# Side-chain requirements for a nanobody against ferredoxin

The target was a ferredoxin, a small iron–sulfur protein that carries electrons. Its site comprised loops, short helical segments and one strand position, combining hydrophobic side chains with several acidic ones.

Target sequence: MADKADKVPENVPGPYYVDEECIACGICIETAPENFKMNEDGSKAYVYRQPETDEEIDTCEDALAECPVDAIGNDG

Starting nanobody: QVQLQESGGGLVQAGGSLRLSCAASGTDISYAVMGWYRQAPGKEREFVATIASDGRTKYADSVKGRFTISRDNAKNTVYLQMNSLKPEDTAVYYCAVYLPYYDYGFHVERYWGQGTQVTVSS

This is the structural model for those sequences.
């Protein structure tokens, strides 16, 4: 389960976020490219835009479900 | 050329077990995240399991406790052990690998296998 106390700093404010457990595998970027991208040094993904449509919410929930290290939360 | 070849599918009675294999070529999976997905007739492809390069795993709720993903990096192969199979598990199962590349920034490409049919009869 992701920890909102450990959000990576690049996340924009909102319910979805990436925490420091992220291993930069890029699954979330492939799954929800409108919402996640990699930071400048390639070490962590982050949420650059919160989902605005039901479809985007569904893909963000898919990204959360698929993350093998549980680095994505929706309680931010 | 990255290629994934699934095998081990077939027809099995409810309550039975199958073990799927996914042999990779054209890349070394030791540092990759691998996954299994499935697609039933008339449905969208859905997540089943992922395994990180360090061995951490994640499962869809519908298979948790029944399915186990594992990897054998020496054989460049990922597995899905499926126990306590139900008719609802009937689908084509696809292996996936996630590989980063750098071209106008950071990208990840997901590669799919051809799929293997699993049919669970009641």
């Amino acid at each position: 389960m992701a920890d909102k106390a450990d959000k990576v700093p690049e996340n924009v404010p909102g319910p979805y976020y990436v925490d420091e457990e992220c291993i930069a595998c890029g699954i979330c970027i492939e799954t929800a490219p409108e919402n996640f991208k990699m930071n400048e040094d390639g070490s962590k993904a982050y949420v650059y835009r919160q989902p605005e449509t039901d479809e985007e919410i569904d893909t963000c929930e898919d990204a959360l479900a698929e993350c093998p290290v549980d680095a994505i939360g929706n309680d931010g | 050329q990255v290629q994934l070849q699934e095998s081990g599918g077939g027809l099995v009675q409810a309550g039975g077990s199958l073990r799927l294999s996914c042999a990779a070529s054209g890349t070394d999976i030791s540092y990759a995240v691998m996954g299994w997905y499935r697609q039933a007739p008339g449905k969208e492809r859905e997540f089943v399991a992922t395994i990180a390069s360090d061995g951490r795993t994640k499962y869809a709720d519908s298979v948790k406790g029944r399915f186990t993903i594992s990897r054998d990096n020496a054989k460049n192969t990922v597995y899905l052990q499926m126990n306590s199979l139900k008719p609802e598990d009937t689908a084509v199962y696809y292996c996936a690998v996630y590989l980063p590349y750098y071209d106008y920034g950071f990208h990840v490409e997901r590669y799919w296998g051809q799929g293997t049919q699993v049919t669970v009869s009641s």

All structures and outcomes were computed, so statements about binding describe predicted interfaces that no experiment has tested. Nanobody numbering is sequential and follows no antibody scheme.

In the starting model, binder Val33 in CDR1 lay against target Cys25, Ile27 and Pro68, while framework residues Tyr37 and Phe47 met target Glu66. CDR2 engaged target Glu21 and the stretch from Leu64 to Asp70, and CDR3 reached target Gly26, Ile27, Ile29, Glu30 and Met38. Each variant was built from and compared with the current lead, initially this design.

## Variant 1

Mutating binder alanine 52 to tyrosine and arginine 110 to phenylalanine made the modelled interaction much weaker. The original residues had touched target Pro68 and Glu30, respectively. No reliable pose emerged, so crowding by the tyrosine remained only a possibility.

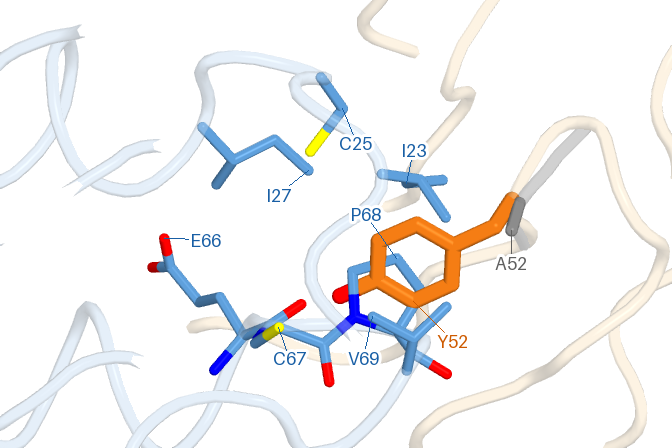
Alanine 52 to tyrosine overlaid on the earlier pose, with the old side chain gray, the new one orange and target residues, including Pro68, blue. Here and below, any dashes link polar atoms that lie close in one sampled model; the description keeps to bonds found in a majority of the models.

## Variant 2

Predicted affinity fell with isoleucine 51 to threonine and arginine 110 to phenylalanine. Neither new residue held a steady contact, whereas the arginine had met target Glu30. Binder Val33 also lost target Ile27, and binder Tyr37 and Thr50 lost contacts with target Glu66, suggesting a wider disturbance.

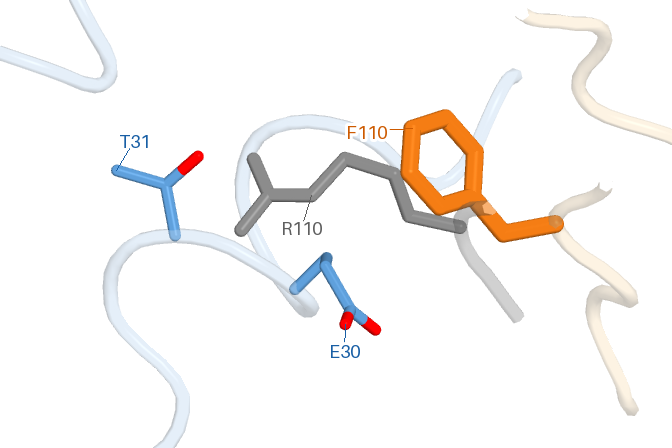
Arginine 110 to phenylalanine beside target Glu30 and Thr31.

## Variant 3

Phenylalanine 106 to asparagine, in CDR3, weakened the modelled interaction. The ring had rested on target Ile29 and Met38, but asparagine only grazed target Asn39. A small polar group probably could not cover this hydrophobic surface.

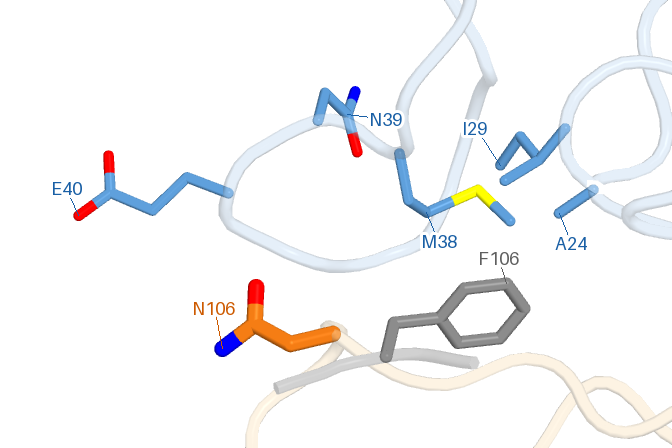
Phenylalanine 106 to asparagine near target Ile29, Met38 and Asn39.

## Variant 4

Changing arginine 56 to tyrosine, in CDR2, gave far lower predicted affinity. Arginine had formed a salt bridge with target Glu21 and leaned on target Val69. The new pose was uncertain, but a neutral ring could not have preserved that charge pairing.

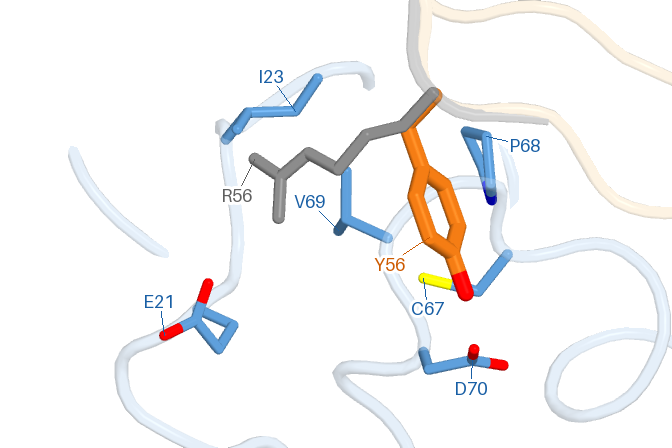
Arginine 56 to tyrosine overlaid on the earlier pose near target Glu21 and Val69.

## Variant 5

Tyrosine 31 to aspartate with tyrosine 98 to tryptophan lowered predicted affinity. Binder Tyr31 had lacked a stable contact, while Tyr98 had touched target Ile27. Without a dependable pose, the contacts offered no explanation.

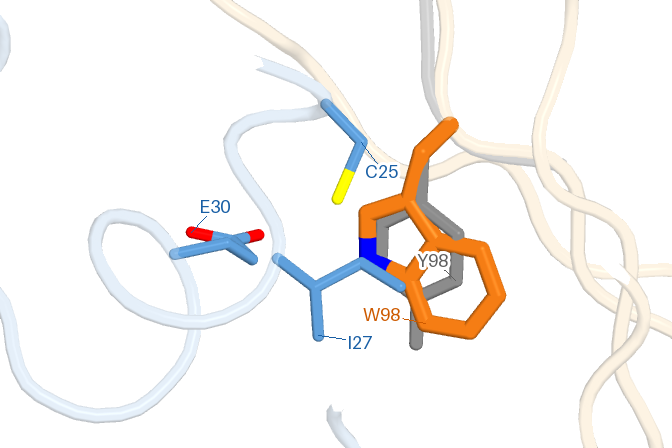
Tyrosine 98 to tryptophan overlaid on the earlier pose near target Ile27 and Glu30.

## Variant 6

The modelled interaction became much weaker with valine 33 to serine and alanine 52 to leucine. Both original residues had met target Pro68, and valine also covered target Cys25 and Ile27. The binder could not be placed reliably; lost hydrophobic contact and added bulk were both plausible causes.

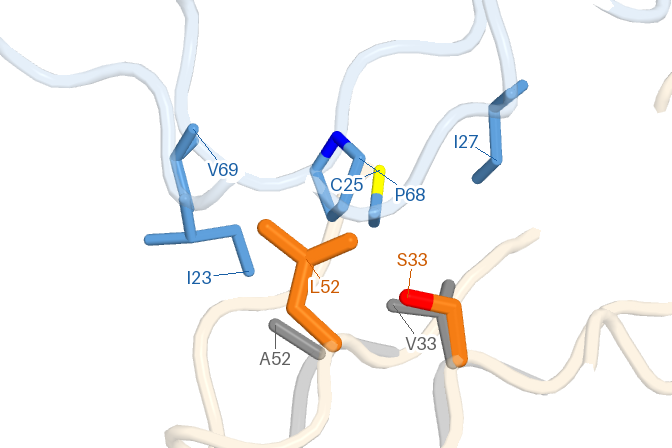
Valine 33 to serine and alanine 52 to leucine overlaid on the earlier pose near target Cys25, Ile27 and Pro68.

## Variant 7

Tyrosine 98 to tryptophan with phenylalanine 106 to tryptophan raised predicted affinity, and this variant became the current lead. Binder Trp98 kept target Ile27 and added Glu30. Binder Trp106 retained target Met38, reached Asp41 and Gly42, and hydrogen-bonded to the Glu40 backbone.

Elsewhere, binder Val108 took over the contact with target Ile29, and binder Tyr37 gained a hydrogen bond to target Glu66. Tryptophan's broad ring and hydrogen-bond donor probably suited this mixed surface, although the pair did not separate the two contributions.

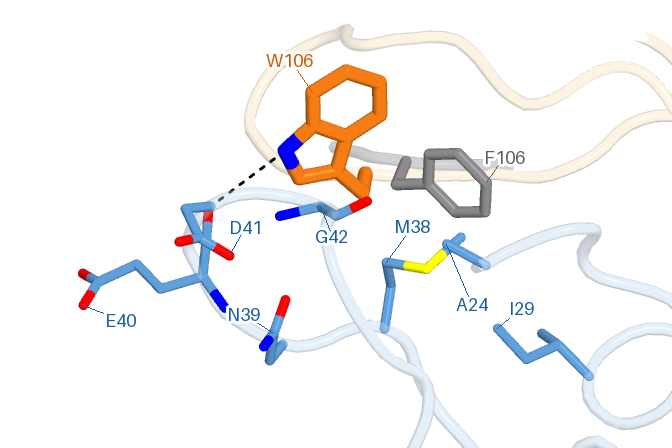
Phenylalanine 106 to tryptophan beside target Met38, Glu40, Asp41 and Gly42.

## Variant 8

Threonine 57 to serine, in CDR2, strengthened the modelled interaction and was carried forward. Both residues merely brushed target Pro68, so the contacts did not explain the benefit of removing a methyl group.

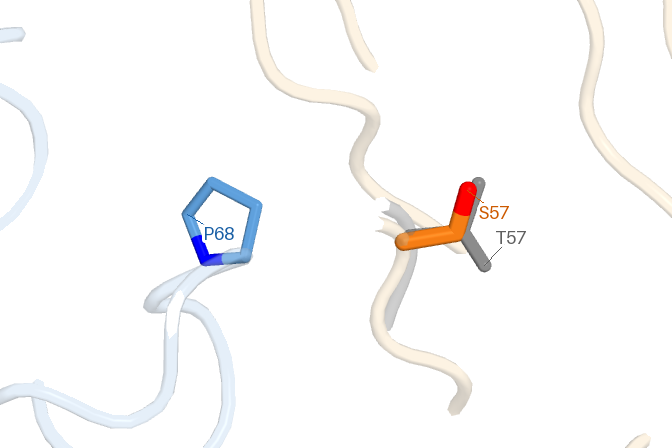
Threonine 57 to serine near target Pro68.

## Variant 9

Predicted affinity dropped sharply with tryptophan 98 to methionine and valine 108 to leucine. Methionine kept target Ile27 but lost Glu30, while leucine kept target Gly26 and exchanged Ile29 for Glu30. Hydrophobic character alone was apparently insufficient without the earlier shapes.

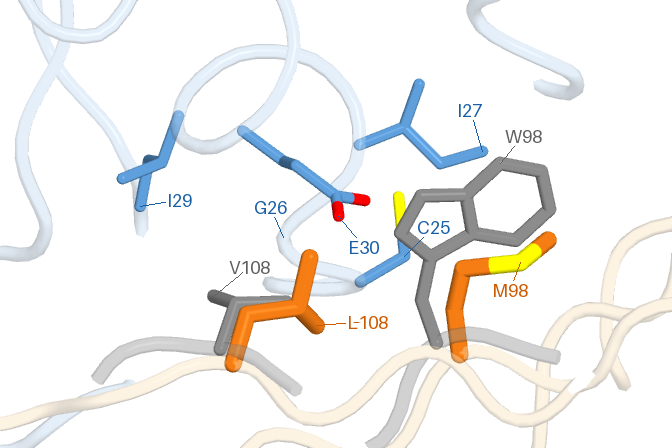
Tryptophan 98 to methionine and valine 108 to leucine near target Gly26, Ile27, Ile29 and Glu30.

## Variant 10

Tryptophan 106 to phenylalanine with arginine 110 to aspartate greatly weakened the modelled interaction. In the current lead, the tryptophan bonded to the target Glu40 backbone and the arginine formed a salt bridge with target Glu30. The new pose was unresolved, but phenylalanine lacks a donor and aspartate may have repelled Glu30.

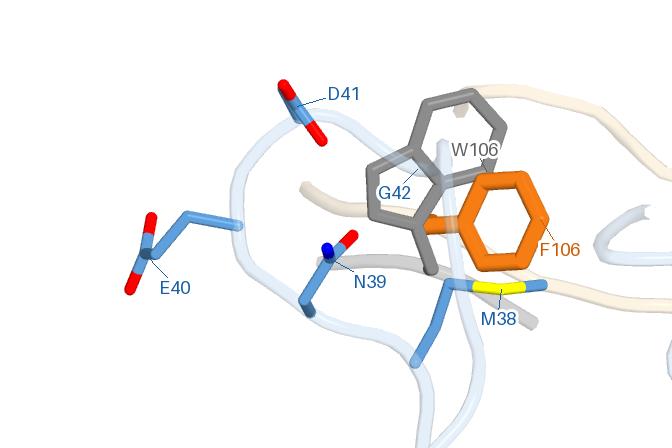
Tryptophan 106 to phenylalanine overlaid on the earlier pose near target Met38 and Glu40.

## Variant 11

Combining tyrosine 31 to aspartate with tryptophan 106 to tyrosine left predicted affinity far lower. Binder Tyr106 bonded to the backbone of target Ala24 instead of Glu40 and lost Asp41, while other CDR3 contacts loosened. Binder Asp31 made no steady contact, though its charge may have been unfavorable near an acidic target.

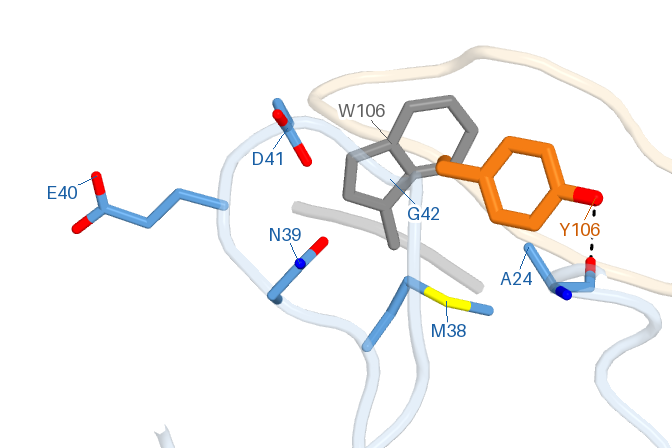
Tryptophan 106 to tyrosine near target Ala24, Met38 and Glu40.

## Variant 12

Isoleucine 51 to tryptophan made the modelled interaction much weaker. Isoleucine had scarcely reached target Pro68, so direct contact explained little. The large ring may have distorted CDR2, but no trustworthy pose was available to check this.

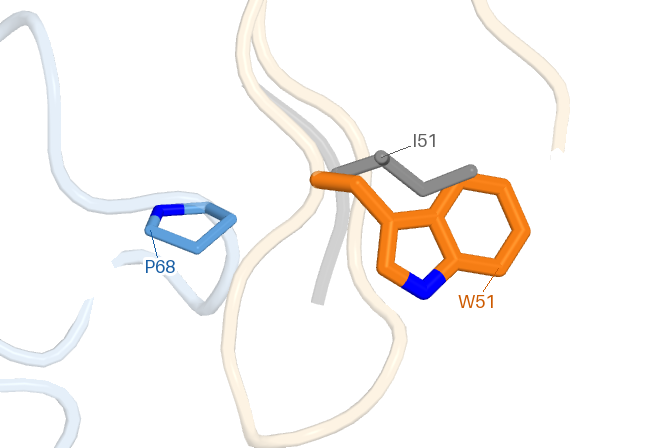
Isoleucine 51 to tryptophan overlaid on the earlier pose near target Pro68.

## Variant 13

With alanine 52 to isoleucine and tryptophan 98 to phenylalanine, predicted affinity fell steeply. Phenylalanine retained target Ile27 and Glu30, and isoleucine touched target Ile23 as well as Pro68. Despite gains elsewhere, binder Val33 lost target Ile27 and Pro68, suggesting that bulk at position 52 displaced it.

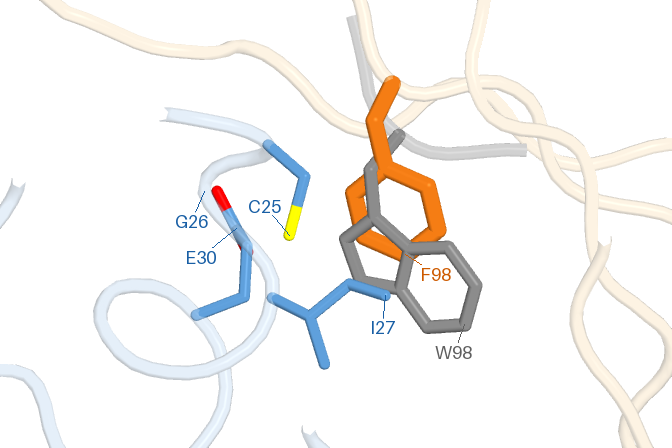
Tryptophan 98 to phenylalanine beside target Ile27 and Glu30.

## Variant 14

Reverting tryptophan 98 to tyrosine lowered predicted affinity. Tyrosine still met target Ile27 and Glu30, but binder Val33, Tyr37 and Pro100 each lost packing while other contacts formed. This single mutation showed that tryptophan contributed in its own right, perhaps by setting how the nanobody sat.

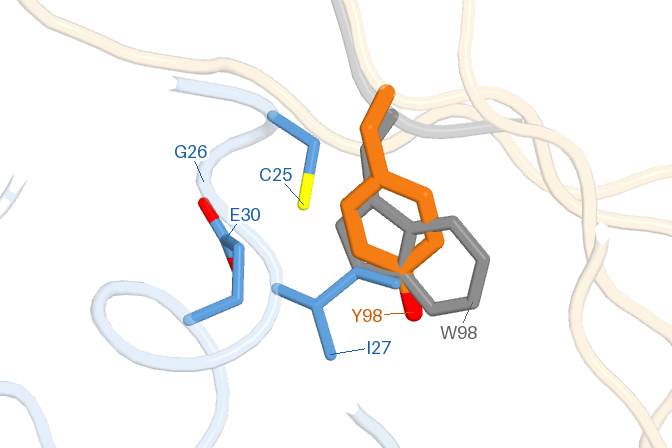
Tryptophan 98 to tyrosine beside target Ile27 and Glu30.

## Variant 15

The modelled interaction was far weaker after arginine 56 to alanine. The salt bridge to target Glu21 disappeared, leaving only glancing contact with target Pro68 and Val69. Together with the earlier tyrosine, this pointed to a need for a long, positively charged side chain.

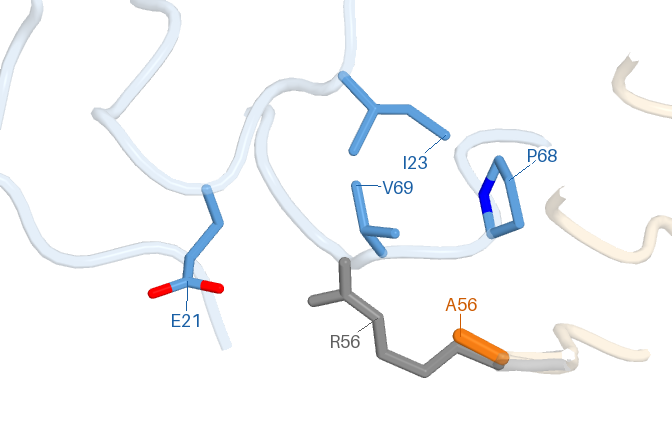
Arginine 56 to alanine near target Glu21, Pro68 and Val69.

## Variant 16

Valine 33 to tyrosine with valine 108 to glutamate greatly reduced predicted affinity. The first valine had covered target Cys25, Ile27 and Pro68, and the second target Gly26 and Ile29. No convincing pose resulted; either a bulky ring or an added negative charge could have been responsible.

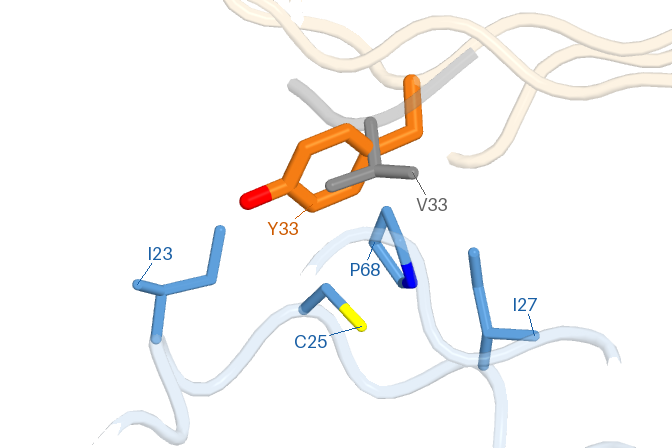
Valine 33 to tyrosine overlaid on the earlier pose near target Cys25, Ile27 and Pro68.

## Variant 17

Serine 57 to threonine with tryptophan 106 to tyrosine weakened the modelled interaction. Binder position 57 still only skimmed target Pro68. Tyrosine again bonded to the target Ala24 backbone and kept Met38, but lost Glu40, Asp41 and Gly42. Because threonine undid an earlier gain, tyrosine could not be assigned the whole loss.

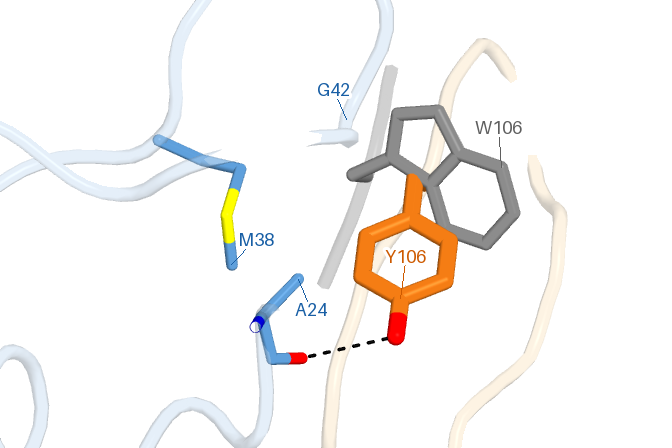
Tryptophan 106 to tyrosine near target Ala24, Met38 and Gly42, with the old binder overlaid on the new pose.

## Variant 18

Predicted affinity rose with proline 100 to isoleucine and arginine 110 to serine, and both entered the current lead. Isoleucine kept target Cys25 and added Met38. Serine replaced the salt bridge to target Glu30 with hydrogen bonds from its backbone and side chain, although binder Trp98 stopped packing against that glutamate. Wider hydrophobic coverage, the new bonds or both may have helped.

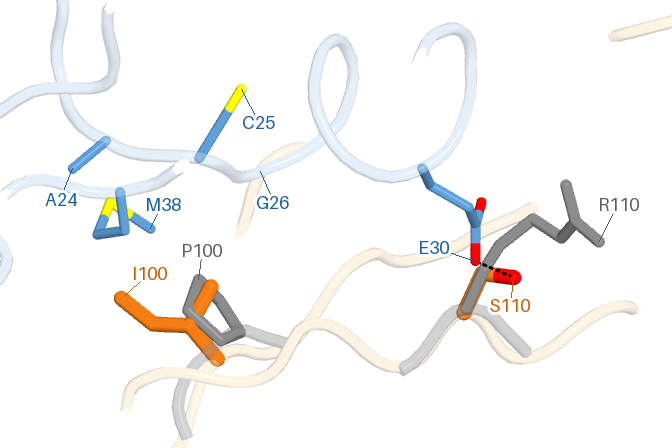
Proline 100 to isoleucine and arginine 110 to serine near target Cys25, Glu30 and Met38.

## Variant 19

Threonine 50 to glutamine, in CDR2, made the modelled interaction much weaker. Threonine had bonded to the target Glu66 backbone and touched Pro68, whereas glutamine only rested against Glu66. Binder Phe47 also lost target Ala65. The longer side chain probably could not reproduce the short-range hydrogen bond.

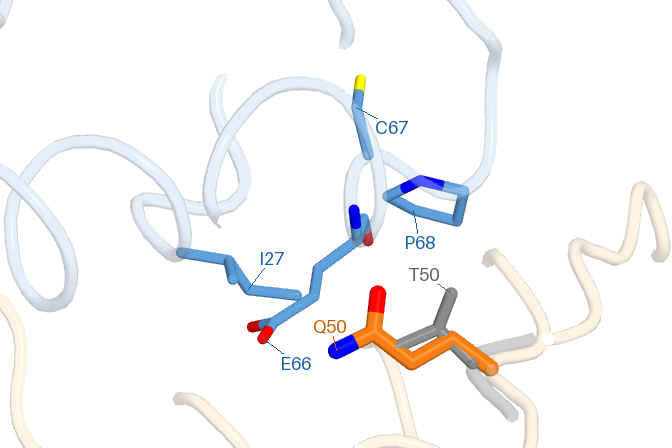
Threonine 50 to glutamine beside target Glu66 and Pro68.

## The resulting design and the target's preferences

Variant 18 was the best design, with far higher predicted affinity than the start. It carried threonine 57 to serine, tyrosine 98 to tryptophan, proline 100 to isoleucine, phenylalanine 106 to tryptophan and arginine 110 to serine.

Final nanobody: QVQLQESGGGLVQAGGSLRLSCAASGTDISYAVMGWYRQAPGKEREFVATIASDGRSKYADSVKGRFTISRDNAKNTVYLQMNSLKPEDTAVYYCAVWLIYYDYGWHVESYWGQGTQVTVSS

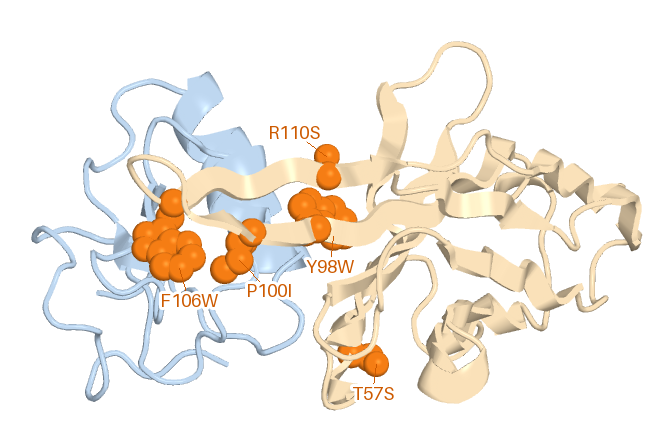
The final complex, with the target pale blue, the binder pale orange and side chains differing from the start as orange spheres.

The predictions favored compact binder residues around target Pro68: Val33, Ala52 and the backbone-bonding Thr50. Positive charge suited the acidic residues nearby, with binder Arg56 pairing with target Glu21 and binder Lys58 with target Asp70. Lys58 was never varied, nor were the framework aromatics Tyr37 and Phe47 against target Glu66.

In CDR3, the favored combination placed Trp98 on target Ile27, Ile100 and Trp106 around target Met38, Val108 over target Gly26 and Ile29, and Ser110 in hydrogen bonds with target Glu30. Only Trp98 and, in CDR2, Ser57 were isolated as individual gains.

The predictions disfavored neutral replacements for binder Arg56, glutamine at position 50, tryptophan at 51 and a small polar residue at 106. Less directly, paired mutations argued against bulk at binder positions 33 and 52 and against adding negative charge opposite this acidic target.